Designing a nanobody against a Haploplasma axanthum DUF4258 domain-containing protein

The target, a DUF4258 domain-containing protein from Haploplasma axanthum: MTLDECIGNIKEYDLIYILRDKNEMVWRKYALLDDDRDEIIRGLSHGDYCYGPELNYDSNKGEVWIFKKYISKYNYEFYIKITMKDDKRKCIVISLH

The starting nanobody, numbered sequentially along its chain: QVQLVESGGGLVRTGGSLRLSCAASGSINGILDTKWYRQAPGLQREWIATINYRDELYYASSVEGRFTGSRENEETVYLYLNNLEPEDTAVYYCEVYVPETDKFYWGQGTQVTVSS

The two are predicted to dock like this:
């Protein structure tokens, strides 16, 4: 999957968020509701891209992509790690913190 | 653990060209994703180009068609700046991501000054 394809799929696929301490601490700190998290992820662009796809990942985990995005209303740069499950049309958000 | 050195900046006239280099050293294992940014005085840092580990190239609309990235080897990438304008005056930085450590590294920057 190319970066162009990845960004297109981020806008169309189902977003599945992983509940874990690092994510939830940041979500609570900035009062991120479901729509706020979706807005951040759906808004990713080429300038936010940092790494991926990771081709040595476990076959059950899909392709891993890493982004960073500064959002001025939070005055904060979010670290974003996603796994793209193209065959299931899912974008699994492993990290948003 | 990783050091980056940008170079190739300088003073050029409008319409001129420069080649910037981003040289990485230290604990490097394979080809790295490299991003180019610039920051002009009083402005926010602007992303301008990316060359990923698969040599896929992406550009901000402000520089597309004028700037071209390339990879020399695992440690060095170039950014060719063509048809430069005064608005391109800025300090240019490269950034790499090292997946083994999940860390980002920046260089100190190289100054580009475009005179009319």
């Amino acid at each position: 999957m190319t970066l162009d394809e990845c960004i297109g799929n981020i806008k169309e696929y189902d977003l599945i968020y992983i509940l874990r301490d690092k994510n939830e601490m940041v979500w609570r700190k900035y009062a991120l509701l479901d729509d706020d998290r979706d807005e951040i992820i759906r808004g990713l662009s080429h300038g936010d891209y940092c790494y991926g796809p990771e081709l040595n990942y476990d076959s059950n985990k899909g392709e891993v992509w890493i982004f960073k995005k500064y959002i001025s209303k939070y005055n904060y740069e979010f670290y974003i790690k996603i796994t793209m499950k193209d065959d299931k049309r899912k974008c699994i958000v492993i990290s948003l913190h | 653990q990783v050091q980056l050195v940008e170079s190739g900046g300088g003073l050029v006239r409008t319409g001129g060209s420069l080649r910037l280099s981003c040289a990485a050293s230290g604990s490097i294992n394979g080809i790295l994703d490299t991003k180019w940014y610039r920051q002009a005085p009083g402005l926010q840092r602007e992303w301008i180009a990316t060359i990923n580990y698969r040599d896929e190239l992406y550009y901000a609309s402000s520089v597309e068609g004028r700037f071209t990235g390339s990879r020399e080897n695992e440690e060095t990438v170039y950014l060719y700046l063509n048809n430069l304008e005064p608005e391109d005056t800025a300090v240019y930085y490269c950034e790499v991501y090292v997946p083994e450590t999940d860390k980002f590294y920046w260089g100190q920057g190289t100054q580009v000054t475009v005179s009319s």

All structures here are generated by a model, and the effects on binding are predicted from them rather than measured.

1. What does the swap Y53->L in the binder's CDR2 do? Result: It is predicted to impair binding, so the starting design remains the baseline. The tyrosine lies against target Y51, G52 and P53 and hydrogen-bonds to the P53 backbone. With leucine, the model cannot place the binder reliably. A branched, purely nonpolar side chain may be a poor match for the backbone groups of this target loop.

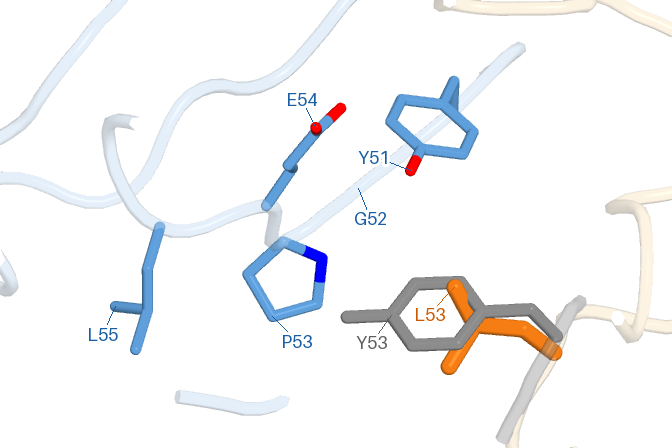
Binder swap Y53->L, with the old side chain gray, the new one orange, and target residues including Y51, G52 and P53 blue. These views use one predicted model apiece and draw its polar contacts as dashes; the text counts only contacts that most of the models share.

2. How do Y97->R and P99->F in CDR3 fare together? Result: The design is far less likely to bind, by the model. In the baseline, binder Y97 rests on target Y51 and I66, and binder P99 also meets Y51. No dependable pose emerges after the swaps. Putting a charge against this largely hydrophobic patch could be costly, though the bulky phenylalanine may share the blame.

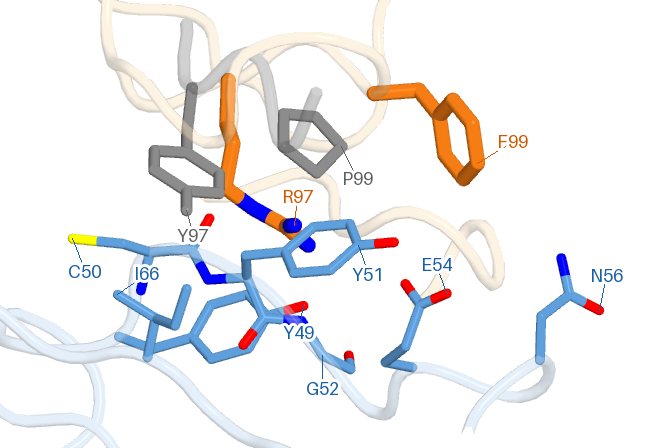
Y97->R and P99->F, overlaid on the baseline pose near target Y51 and I66.

3. What if the binder takes K35->T in CDR1 and N52->Y in CDR2? Result: The pair is predicted to impair binding severely. Binder K35 donates hydrogen bonds to the backbone of target G47 and Y49, and both original residues touch Y49. The new arrangement is uncertain. Threonine is probably too short to reach those backbone oxygens, and the added ring may crowd target Y49.

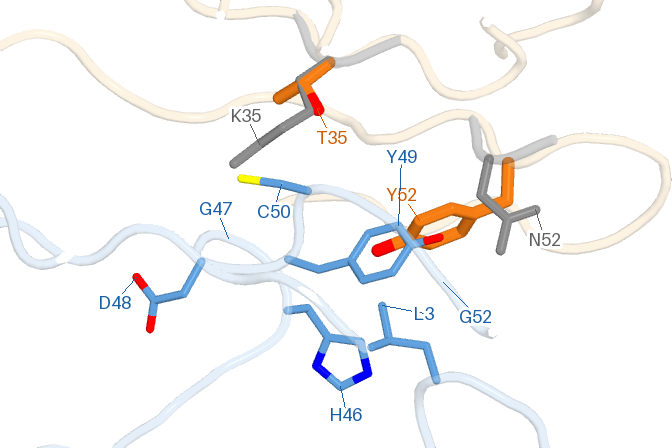
K35->T and N52->Y, overlaid on the baseline pose near target G47 and Y49.

4. Does Y58->E in CDR2 help or hurt? Result: By the model, it makes the nanobody much less likely to bind. Binder Y58 leans on the target's helical residues L3 and H46, whereas the glutamate design finds no convincing position. The likely reason is that a small, charged carboxylate cannot replace the broad packing surface of a ring.

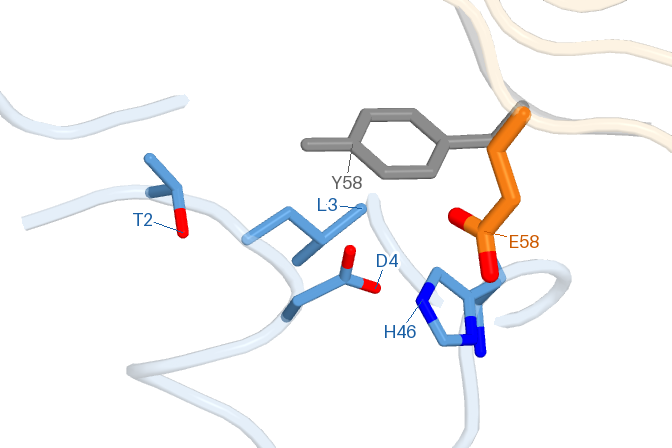
Y58->E, overlaid on the baseline pose beside target L3, D4 and H46.

5. What follows from T50->K and Y53->W, both in CDR2? Result: Predicted binding is heavily impaired. Binder T50 sits against target Y49, while binder Y53 lines the target loop from Y51 to P53. Both replacements are larger and might overfill the space, but without a trustworthy pose for this design, crowding is only a guess.

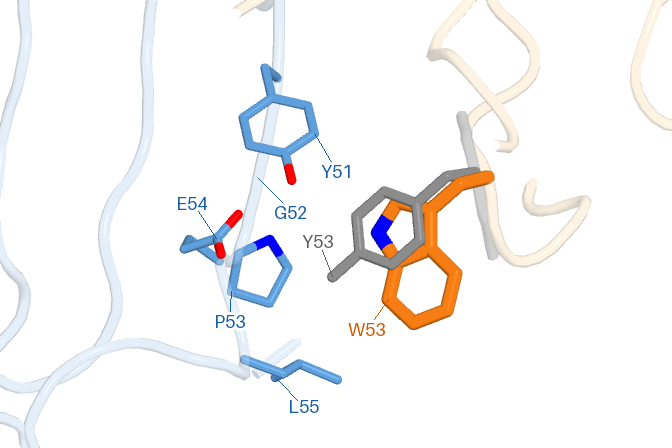
Y53->W, overlaid on the baseline pose along target Y51, G52 and P53.

6. How does the binder respond to P99->K in CDR3? Result: This swap is predicted to improve binding, and the design becomes the baseline. Lysine keeps proline's contact with target Y51 and adds a salt bridge to target E54. Binder I31 also comes to touch Y51. Lysine seems to suit this spot because its hydrocarbon stem can lie along a ring while its charged tip reaches an acid.

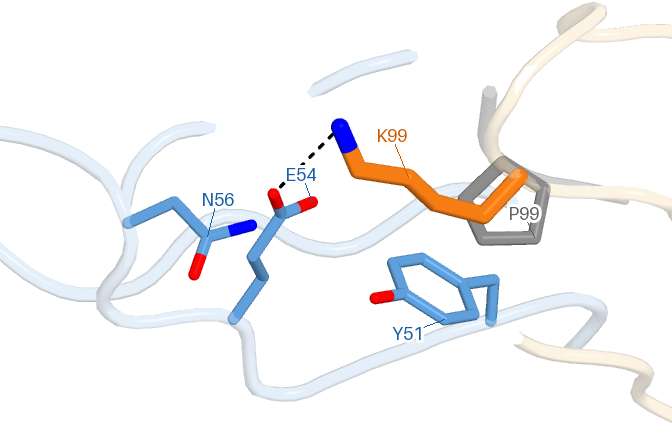
P99->K with target Y51, E54 and N56.

7. With binder K99 in place, what do D33->F in CDR1 and Y53->T bring? Result: They leave the design far less likely to bind, by the model. Binder D33 hydrogen-bonds to target Y49 and touches C50 and Y51, while binder Y53 bonds to the target P53 backbone. Phenylalanine has no polar group to offer, and threonine has much less reach than tyrosine. Either could matter, as the modelled complex is too uncertain to tell.

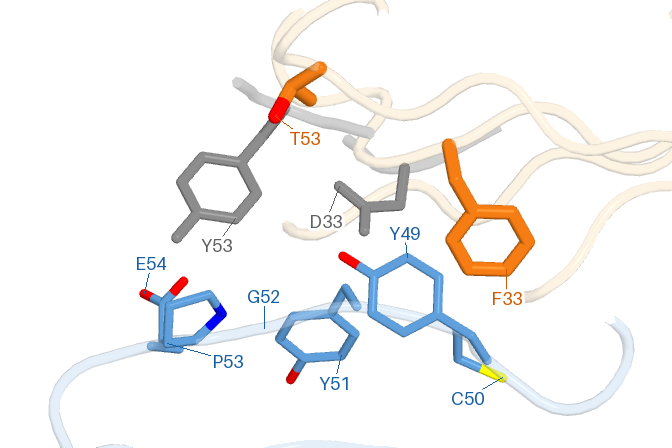
D33->F and Y53->T beside the target stretch from Y49 to E54.

8. What happens when one ring loses a hydroxyl and another gains one, in Y58->F and F104->Y? Result: The swaps are predicted to impair binding greatly. Binder Y58 contacts target L3 and H46, and binder F104 in CDR3 nestles against target C50 and K68. The design has no reliable pose, so contacts do not explain the size of the loss. Even conservative swaps can change a prediction sharply.

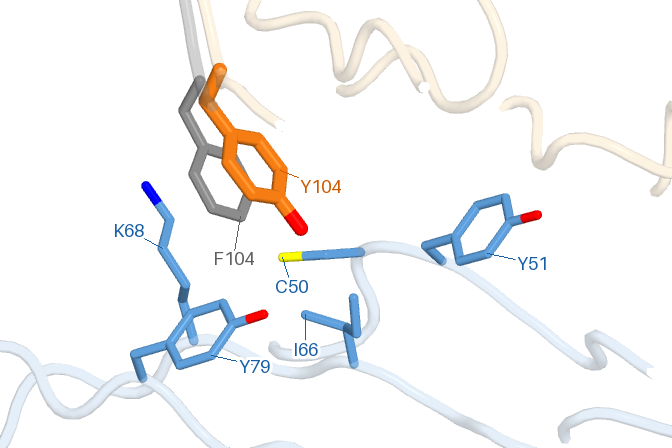
F104->Y, overlaid on the baseline pose among target C50, K68 and Y79.

9. Where do D33->L and Y58->R leave the binder? Result: It is much less likely to bind, by the model, and the baseline stands. Leucine cannot make aspartate's hydrogen bond to target Y49, and arginine replaces the ring beside target L3 and H46 with a flexible, charged chain. The model settles on no clear complex. Lost polarity at the first site or lost packing at the second could be responsible.

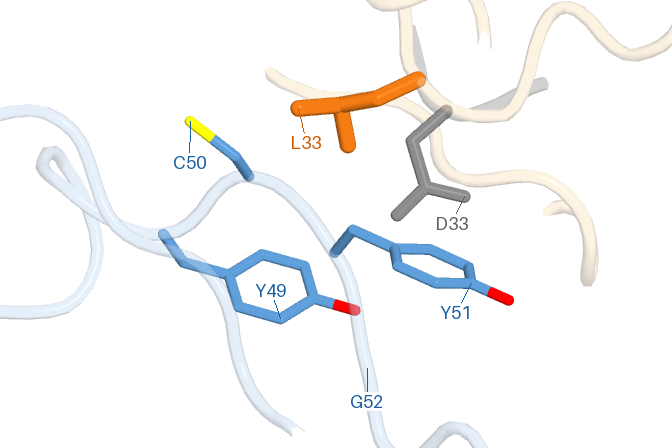
D33->L with target Y49, C50 and Y51.

10. What is the effect of D33->N combined with Y97->F? Result: The design is more likely to bind, by the model, and both swaps enter the baseline. Binder N33 hydrogen-bonds to the backbone of target C50 instead of to Y49, still touching C50 and Y51. Binder F97 retains the packing against target Y51 and I66, suggesting that the hydroxyl is dispensable, while binder I31 loses touch with Y51. Neither swap can be credited alone.

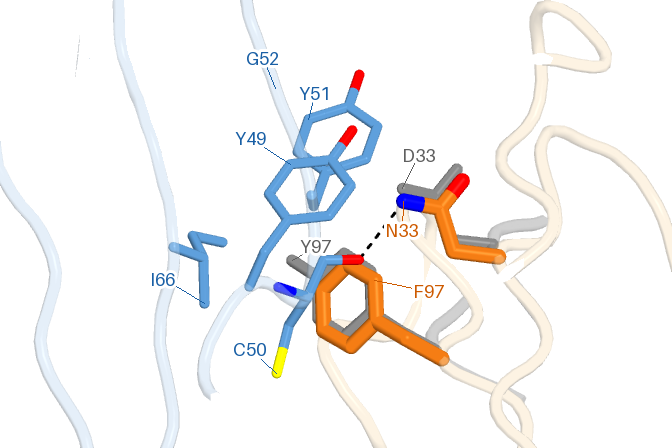
D33->N and Y97->F with target Y49, C50, Y51 and I66.

11. How does a design with Y53->S and F104->E compare? Result: These swaps are predicted to impair binding. Binder S53 makes no lasting contact with the target. Binder E104 forms a salt bridge with target K68, but gives up the ring's contacts with C50 and Y79 and sits near the like charge of target E77. Binder E95 also loses its own bridge to K68. The new charge pair thus appears merely to replace an old one, and an added contact between binder F97 and target C50 does not rescue the design.

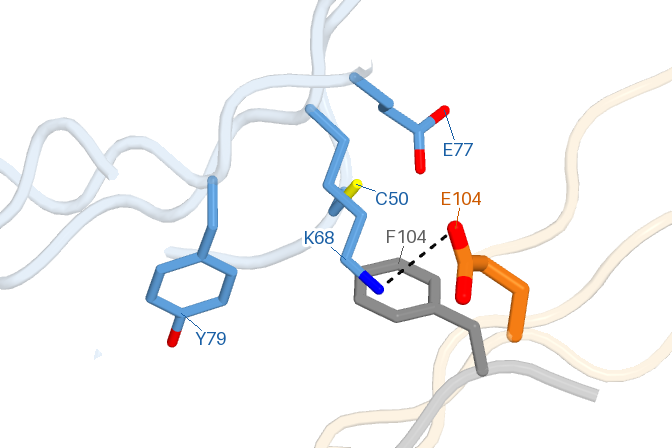
F104->E with target C50, K68, E77 and Y79.

12. What does Y53->Q do on its own? Result: Predicted binding is essentially unchanged, and the baseline keeps its tyrosine. Binder Q53 still touches target Y51 but lacks the hydrogen bond to the target P53 backbone. In this background, then, neither that bond nor the aromatic ring seems essential, and a long polar side chain can stand in.

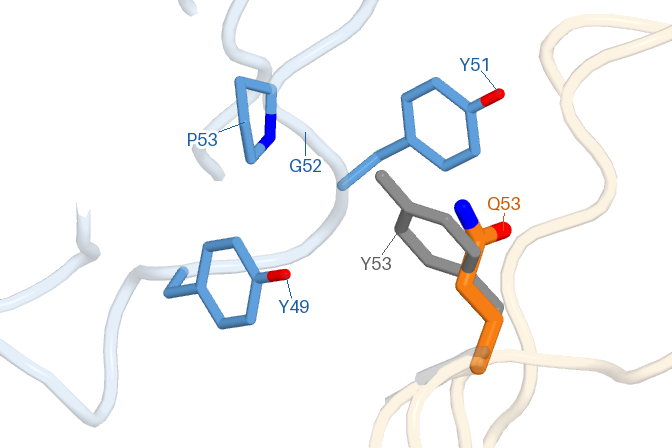
Y53->Q with target Y49, Y51, G52 and P53.

13. What comes of pairing T50->Y with Y58->M? Result: By the model, this design is less likely to bind. Binder Y50 reaches target L3 as well as Y49, but binder M58 holds only H46, where tyrosine spans target L3, H46 and Y49. Elsewhere, binder R45 gains a salt bridge to target E77, and binder N33 stops packing against target C50. The gains may not make up for losing a ring that ties the helical residues to the loop.

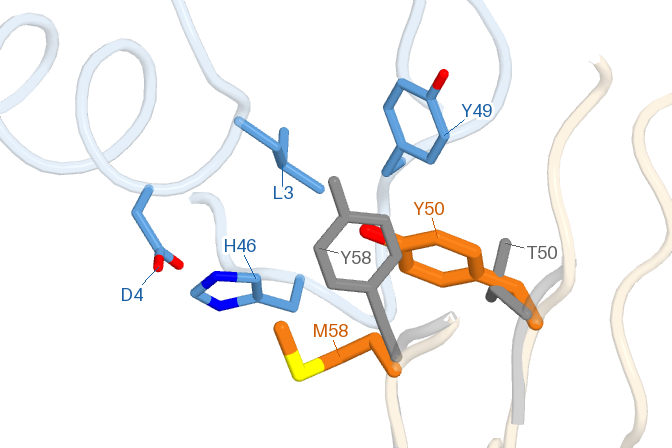
T50->Y and Y58->M with target L3, H46 and Y49.

14. And if Y53->Q comes with D102->E in CDR3? Result: Together they are predicted to improve binding, giving a new baseline. Binder E102 keeps the hydrogen bond to target Y79 and adds a salt bridge to target K81, plausibly thanks to its extra methylene. Binder Q53 only grazes target Y51, while binder R54 gains a hydrogen bond to the target G52 backbone. Since Y53->Q alone is neutral, the gain probably comes from the glutamate.

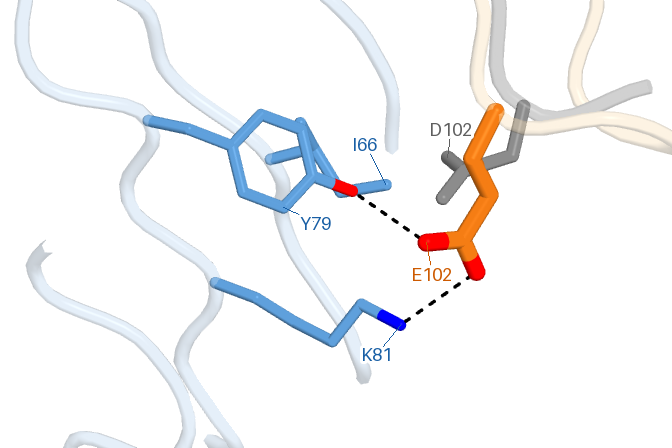
D102->E with target I66, Y79 and K81.

15. How does N52->R in CDR2 play out? Result: It is predicted to impair binding by a wide margin. Like asparagine, the arginine touches and hydrogen-bonds to target Y49. It also reaches target W65 and the backbone of M1 and G52, and other binder residues gain contacts with target Y49 and T2. However, binder N33 loses its hold on target C50, and binder R54 its bond to G52. Fitting in a long, charged side chain may cost more than the added contacts return.

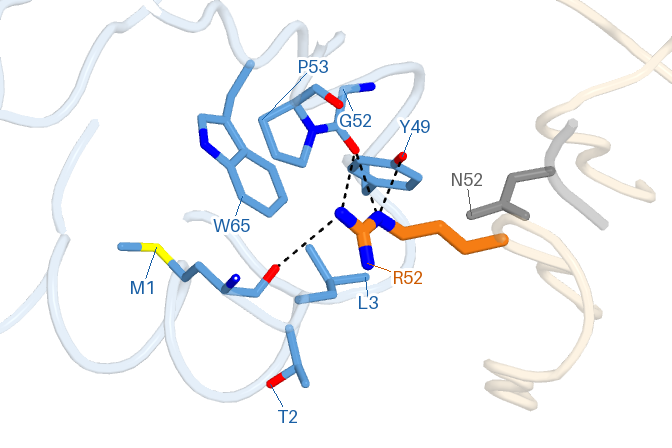
N52->R with target M1, Y49, G52 and W65.

16. What about G30->K and I31->V in CDR1? Result: The nanobody becomes more likely to bind, by the model, and both swaps are kept. Neither position makes a persistent target contact before or after, and binder N33 loses its hydrogen bond and packing with target C50. The contacts do not explain this gain, though a change in loop shape or overall charge is possible.

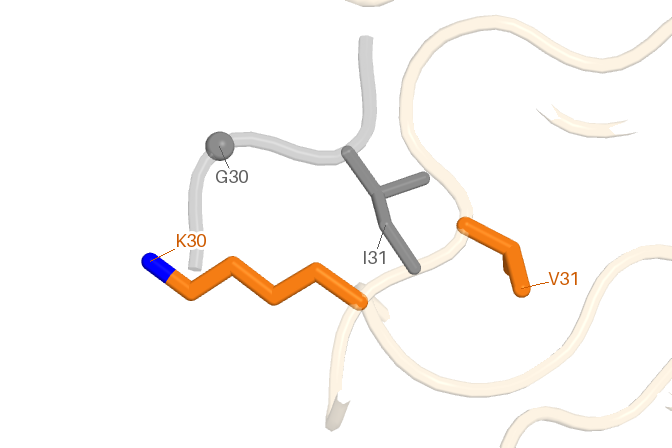
G30->K and I31->V on the superimposed binders, with no target residue close enough to draw.

17. Which way do Y58->W and F97->M move the prediction? Result: They are predicted to impair binding and are not carried forward. The partners stay the same: target L3, H46 and Y49 for binder W58, and target Y51 and I66 for binder M97. Binder N33 even regains contacts with target C50 and Y51, and binder E102 meets target I66. Contacts alone do not account for the loss. Tryptophan may fit less snugly, or flexible methionine may pack less well than a ring.

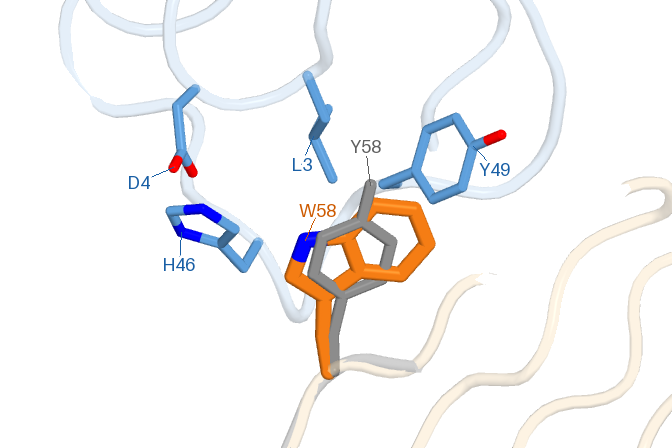
Y58->W with target L3, H46 and Y49.

The best design overall is design 16, which is far more likely to bind than the starting nanobody, by the model. It carries G30->K, I31->V, D33->N, Y53->Q, Y97->F, P99->K and D102->E.

Its sequence: QVQLVESGGGLVRTGGSLRLSCAASGSINKVLNTKWYRQAPGLQREWIATINQRDELYYASSVEGRFTGSRENEETVYLYLNNLEPEDTAVYYCEVFVKETEKFYWGQGTQVTVSS

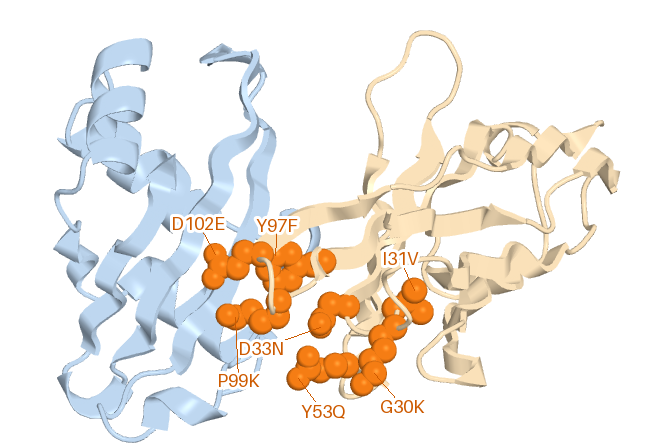
The final complex, with the target pale blue, the binder pale orange and the side chains that differ from the start as orange spheres.

What does this target want from a binder? The predictions favor aromatic packing around the target's Y49 to Y51 loop. In the confidently modelled final complex, binder Y58 covers target L3, H46 and Y49, binder F97 meets Y51 and I66, and binder F104 meets C50, K68 and Y79. Framework W47 rests on target H46 and G47. Close to target Y49, the model favors compact polar residues, binder T50 and N52, with the long binder K35 bonding to the backbone of target G47 and Y49. Binder R54 adds a backbone bond at target G52.

Charges are favored where they complement the target without sacrificing packing: binder E95 pairs with target K68, and binder E102 with K81. Lysine is preferred at binder position 99, against target Y51, although its bridge to E54 does not persist in the final complex.

The predictions argue against glutamate at binder position 58, arginine at 52 and leucine at 53, where tyrosine or glutamine serves. With less certainty, because these swaps come in pairs, they also disfavor hydrophobic residues at 33, a short side chain at 35, bulk at 50, losing the ring at 97, and any of the other tested replacements for Y58 or F104.